# Nanobody mutants against a bacterial FeoA-like protein

Target, a bacterial ferrous iron transporter FeoA-like domain-containing protein: MKRLSEIKIGKTVVIHSFEKDEIFIKLMEMGCIPGEKVKVEQIAPLGDPISISVSGYNLSLRINEAEKILVEEI

Starting binder, a 118-residue nanobody (VHH): EVQLVESGGGVVQPGGSLRLSCAASGFTLSDYIMYWYRQAAGIERELIATISTSGLTLYVDSVKGRFTISRDNSENTMYLQMNSLRAEDTGLYYCARPDESNPPSHYWGQGTLVTVSS

Co-folded model of the target and the binder:
Amino acid sequence: MKRLSEIKIGKTVVIHSFEKDEIFIKLMEMGCIPGEKVKVEQIAPLGDPISISVSGYNLSLRINEAEKILVEEI
Amino acid sequence: EVQLVESGGGVVQPGGSLRLSCAASGFTLSDYIMYWYRQAAGIERELIATISTSGLTLYVDSVKGRFTISRDNSENTMYLQMNSLRAEDTGLYYCARPDESNPPSHYWGQGTLVTVSS
């Protein structure tokens, strides 16, 4: 099991869990919940932020947010 | 046309139970993430529970263990079973679906009122 921050551009993974609930309520409202597929679309030149697509949304995440999201590789 | 209609709200004593329904039309409910929100007087709507397209559920700590989401795909309806109700659970309860055309907005129902009082 890997962190979303470790996933390479272009890869699709499935969200497994979060390390902390309180920061991720806003992400859950945008479809970042366990069981949903996430694709890493872009990584900014400095490695932060990353752009993902999930559940019809395109989101930008800070790398410190992405590292707290545990994912399963397909 | 996307519509969500909540029902099942009412007045209940502390420790009681209610089951809320969210009837969906204009889309297939199981194709979307679905949400339950509540709004107490004087505060913003807050997310309380969600169900993924695969059927996995997530709850905020304040309701975990007391509330359960389920869905009946043949009736295109989502439910919220609320047990061990407390006064702080009083509020207007909404179901919601993502509005993919205008993210991060949601489609909302009109809400169903839950009052927990002795």

The site on the target spans helix residues I25, M28, E29 and M30, loop residues G31, I33, P34 and S55, and strand residues G35, E36 and Y57. It offers hydrophobic side chains, exposed backbone and two glutamates. Numbering is sequential along each chain and follows no antibody scheme. All structures and binding effects here are computed predictions, so experiments might show something different.

Each mutant is made from, and compared with, the working design, meaning the best design up to that point.

## T53R/T57P

T53R/T57P, in CDR2, is predicted to improve binding. Binder T53 hydrogen bonds to target E36 through both its backbone and its side chain. Arginine keeps the backbone bond and forms a salt bridge with the same glutamate, while position 57 has no stable target contact as threonine or proline. The charge pairing is a plausible source of the gain, but neither mutation is tested alone. Both enter the working design.

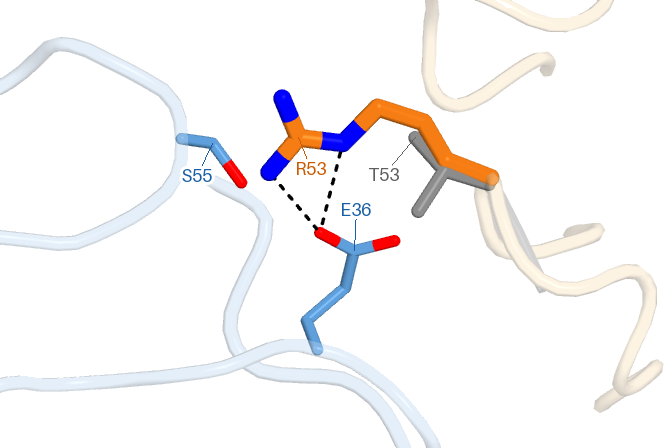
T53R beside target E36 and S55, with the old side chain in gray, the new one in orange and target residues in blue. The close-ups each come from a single predicted structure, whose polar contacts are dashed; the description keeps to bonds found in a majority of the models.

## Y35R

The binder with Y35R is predicted to underperform the working design by a wide margin. In CDR1, Y35 lies against target E29 and hydrogen bonds to the backbone of M28 and E29. The mutant has no reliable bound structure, so its contacts are unknown. A long, charged side chain may fit poorly against this helix end, even with a glutamate nearby. Y35 stays.

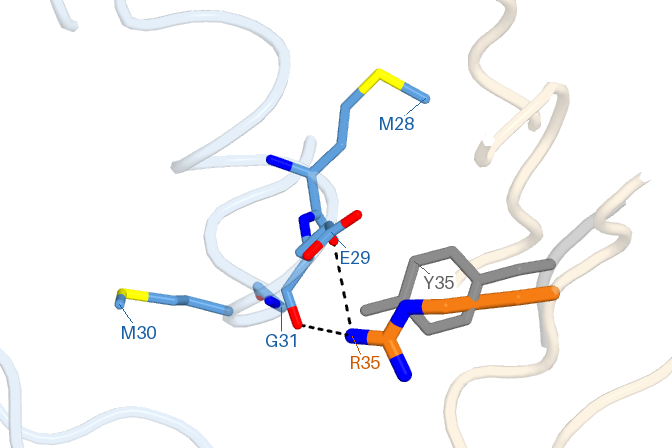
Y35R with target M28, E29, M30 and G31.

## S52F

After S52F, the binder is expected to bind far more loosely. The small CDR2 serine sits against target I33, G35 and E36, and with phenylalanine there the binder cannot be placed with confidence. The two chains probably approach too closely at this point to admit a ring. The mutation is dropped.

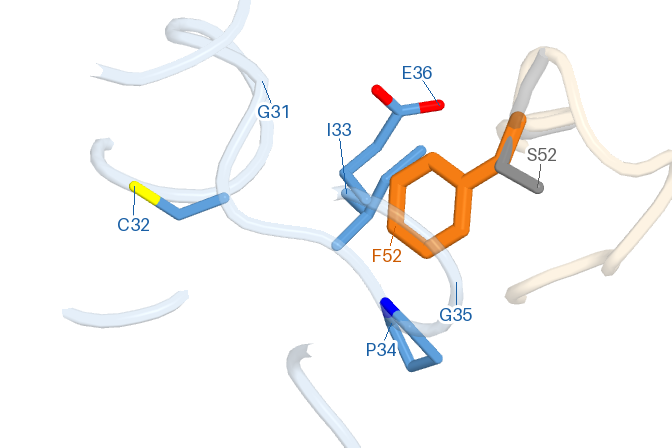
S52F overlaid on the earlier design's pose, with target G31, C32, I33, P34, G35 and E36.

## S52R

Assessed for binding to the target, the S52R mutant is predicted to bind much less strongly than the working design. Arginine could in principle pair with target E36, which the serine touches, but no convincing complex emerges. Two chemically different large residues now fail here, which points to size as the problem. S52 is retained.

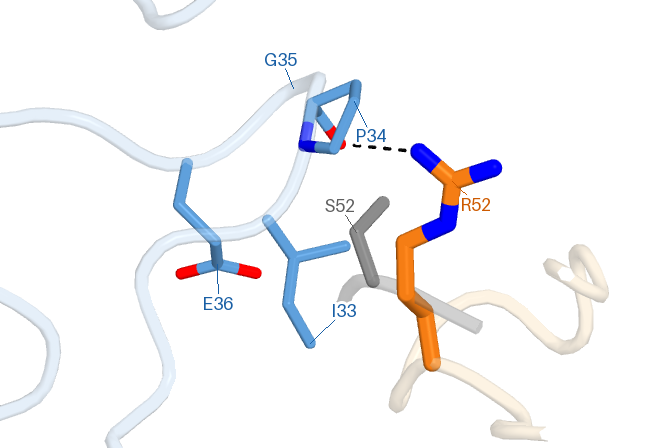
S52R with target I33, P34, G35 and E36.

## L56V

The L56V mutant, set against the working design, is a stronger predicted binder. Leucine at this CDR2 position touches target P34, whereas valine touches both P34 and G35. Nearby, binder S54 gains a hydrogen bond to the target G35 backbone. The shorter side chain may let the loop settle closer to the target. L56V is carried forward.

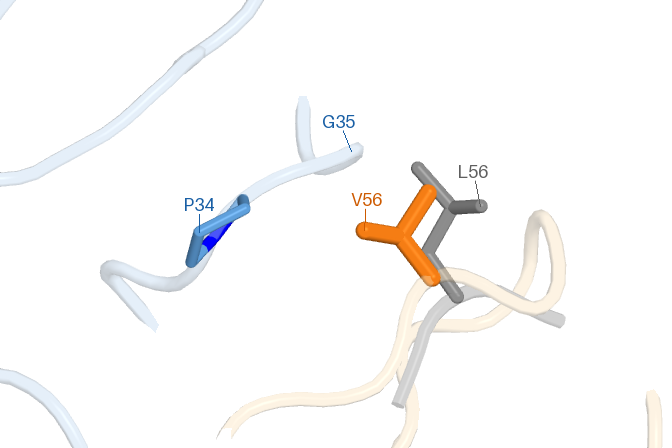
L56V next to target P34 and G35.

## S52G/L58I

S52G/L58I is predicted to impair binding. Within CDR2, glycine gives up the serine's packing and its hydrogen bond to the target P34 backbone, and only grazes target I33 and E36. Isoleucine at 58 keeps target M28 and P34 but loses F18 and I33. The bond from binder S54 to target G35 also disappears. Thinner packing may explain the loss, though it cannot be assigned to either mutation. Neither is kept.

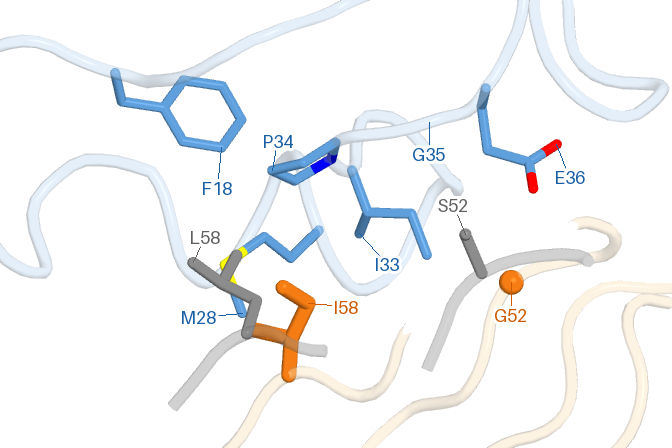
S52G/L58I with target F18, M28, I33, P34, G35 and E36.

## S54H

The binder with S54H is expected to fall far short of the working design. The CDR2 serine hydrogen bonds to the target G35 backbone, while histidine only brushes that residue, and binder S52 loses its G35 contact too. A small hydroxyl seems to suit this close approach to the backbone better than an imidazole ring. S54 stays.

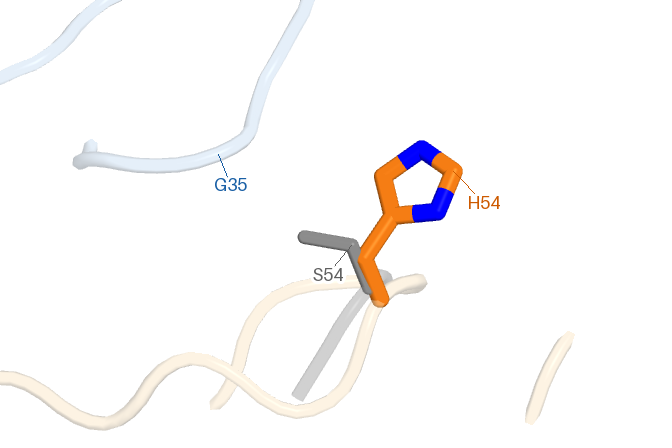
S54H beside target G35.

## P98L

After P98L, the binder is predicted to bind more tightly. This CDR3 proline has no consistent target contact in the working design, and leucine reaches lightly toward target E29, M30 and G31. Binder Y35 also regains packing against target M28. The new direct contacts are faint, so the benefit may partly reflect freeing the backbone from proline's constraint. P98L joins the working design.

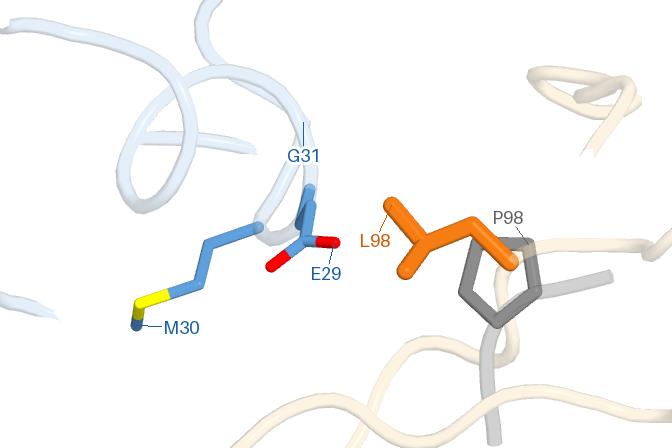
P98L with target E29, M30 and G31.

## L58W

Compared with the working design, the L58W mutant is modelled as a stronger binder. Leucine at this CDR2 position contacts target F18, M28 and P34, and tryptophan exchanges F18 for I25 on the helix. Its broad ring probably covers this hydrophobic patch more fully. The gain comes despite the loss of the hydrogen bond from binder S52 to the target P34 backbone. L58W is adopted.

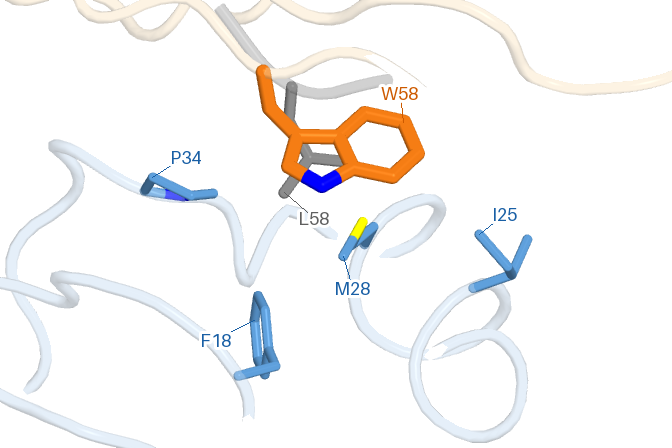
L58W among target F18, I25, M28 and P34.

## W58V

In predicted binding to the target, the W58V mutant is weaker than the working design. Valine keeps target P34 but no longer reaches I25 or M28. New contacts elsewhere, including a salt bridge from binder K64 to target D21, do not make up the difference. This supports the idea that position 58 needs enough bulk to span the patch. W58 remains.

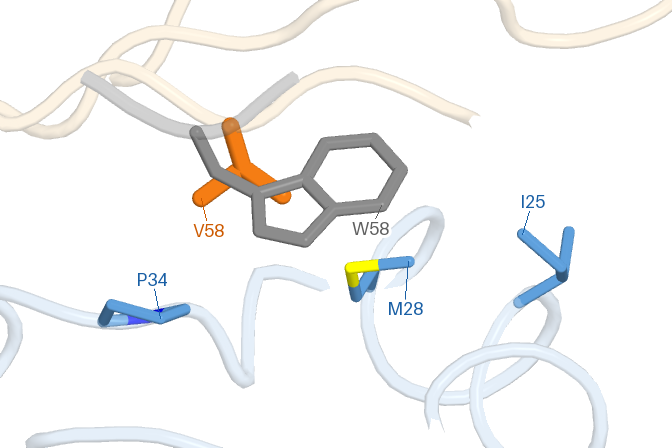
W58V with target I25, M28 and P34.

## I33R/S52K

I33R/S52K is expected to impair binding severely. Binder I33, in CDR1, rests on target G31, I33 and E36, and binder S52 shares the last two partners. With both replaced by long cations, no dependable binding mode is found. Crowding by lysine would agree with the other large residues tried at 52, although I33R may also contribute. The pair is discarded.

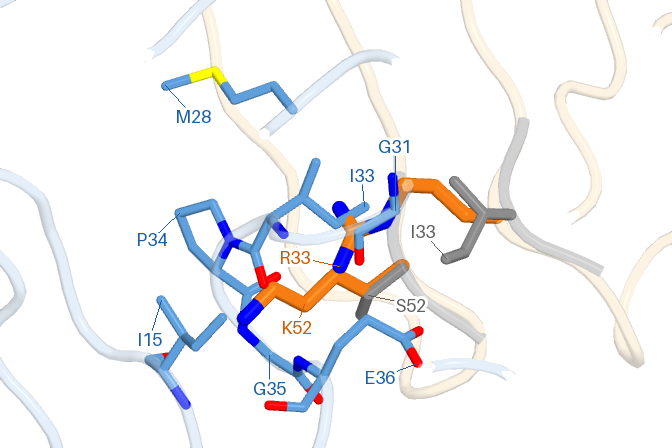
I33R/S52K overlaid on the earlier design's pose, with target I15, M28, G31, I33, P34, G35 and E36.

## N102G

The binder with N102G roughly matches the working design in predicted binding. Neither asparagine nor glycine at this CDR3 position makes lasting contact with the target. Two hydrogen bonds to the target backbone drop out, from binder Y35 to G31 and from binder H106 to E29, and the contacts do not explain why this costs so little. The working design keeps N102.

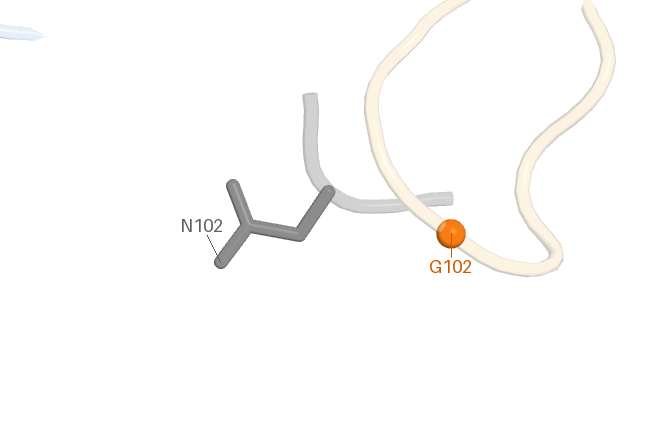
N102G, with no target residue near enough to be drawn.

## W58V/E100I

After W58V/E100I, the binder is expected to bind more loosely. Valine at 58 touches target M28 and P34 but loses I25. In CDR3, E100 only skims target S55, whereas isoleucine lies against target M30 and Y57, and binder P104 loses its own M30 contact. Since W58V alone is also unfavorable, the simplest reading is that the new CDR3 packing cannot replace the tryptophan. Neither mutation is kept.

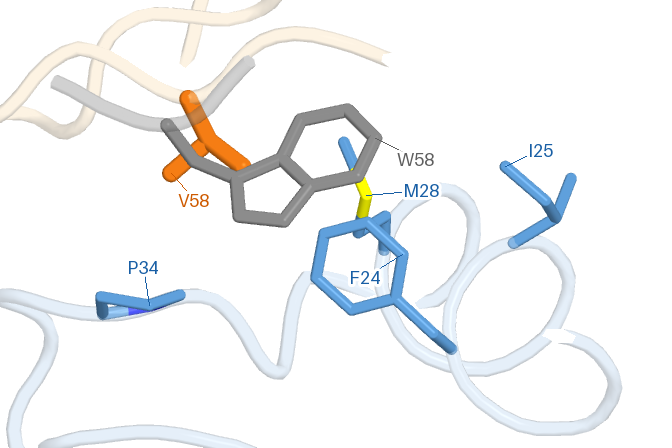
W58V with target F24, I25, M28 and P34.

## I33D/Y35L

When its binding to the target is computed, the I33D/Y35L mutant comes out about as strong as the working design. In CDR1, aspartate at 33 still touches target I33 but brings a negative charge close to E36. Leucine at 35 loses the tyrosine's hydrogen bonds to the backbone of target M28, E29 and G31, leaving only marginal contact. Binder R53 also loses its backbone bond to target E36.

These changes look unfavorable and do not account for the even result. They do suggest that lost hydrogen bonds alone are not what makes Y35R so costly. The working design is unchanged.

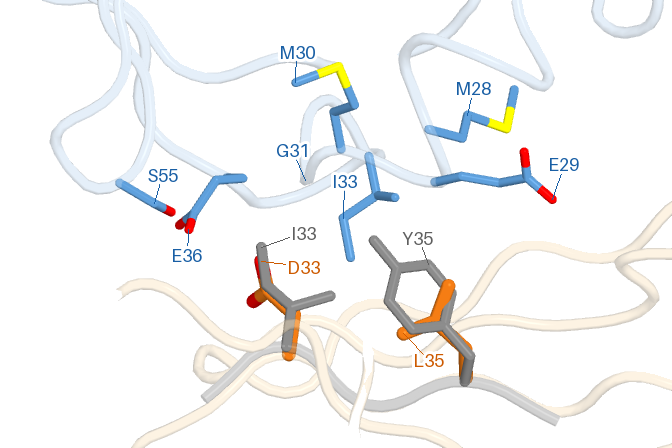
I33D/Y35L with target M28, E29, M30, G31, I33, E36 and S55.

## W58F/E100T

The W58F/E100T mutant, set against the working design, is predicted to be a roughly equivalent binder. Phenylalanine at 58 retains target M28 and P34 and touches D21 in place of I25. Threonine at 100 firms up the slight contact with target S55. A smaller aromatic ring appears adequate at 58, although compensation by E100T cannot be excluded. The pair is not carried forward.

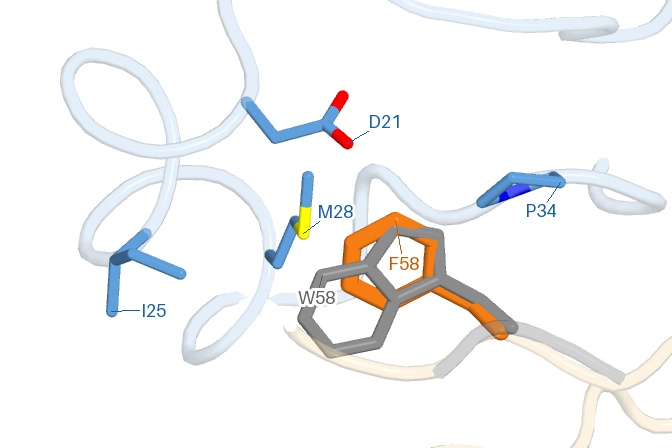
W58F with target D21, I25, M28 and P34.

## T50K

T50K is predicted to cause a large loss of binding. The CDR2 threonine sits against target I33, and the lysine mutant yields no trustworthy model of the complex. A likely reason is that a long, charged side chain finds neither room nor a charge partner against this hydrophobic residue. T50 stays.

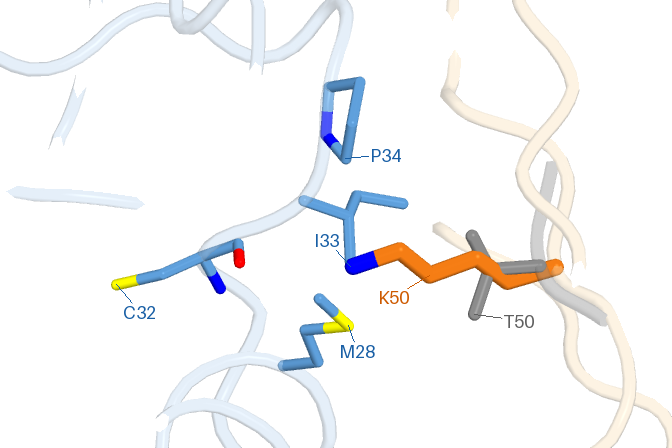
T50K overlaid on the earlier design's pose, with target M28, C32, I33 and P34.

## T53R/L56V/T57P/L58W/P98L

The best design of the series carries these five mutations and is predicted to bind far better than the starting nanobody.

Its sequence: EVQLVESGGGVVQPGGSLRLSCAASGFTLSDYIMYWYRQAAGIERELIATISRSGVPWYVDSVKGRFTISRDNSENTMYLQMNSLRAEDTGLYYCARLDESNPPSHYWGQGTLVTVSS

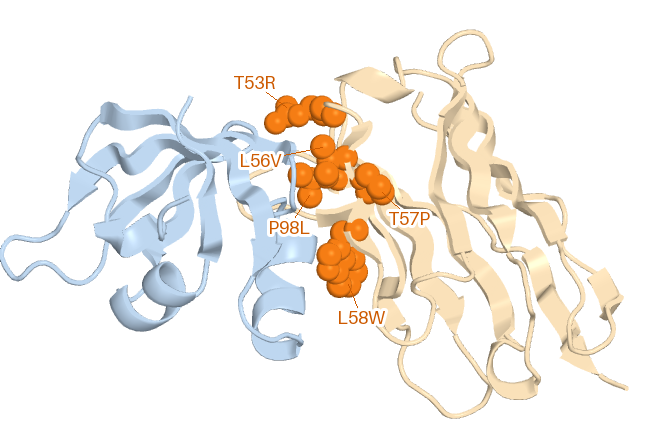
The whole final complex, with the target in pale blue, the binder in pale orange and the side chains that differ from the start as orange spheres.

## What the target wants from a binder

The predictions favor a CDR2 that fits closely along target I33 to E36. That means compact side chains: threonine at binder position 50, serine at 52, serine at 54 to bond with the target G35 backbone, and valine at 56. Arginine at 53 complements target E36, though its benefit is seen only together with T57P. Bulk belongs at binder position 58, where tryptophan spans target I25, M28 and P34, and phenylalanine may also serve.

Around the end of the target helix, binder Y35, framework Y37 and CDR3 H106 hydrogen bond to the side chain or backbone of target E29, while binder L98 and P104 cover target M30. Leucine is favored over proline at 98. Binder positions 33 and 35 allow some variation, since I33D/Y35L is tolerated as a pair.

The predictions argue against large residues at binder position 52, histidine at 54, valine at 58 and the S52G/L58I combination. They also disfavor long cations at 35, 50 and 52. A nearby target glutamate appears to justify a positive charge only where the side chain has room to fit.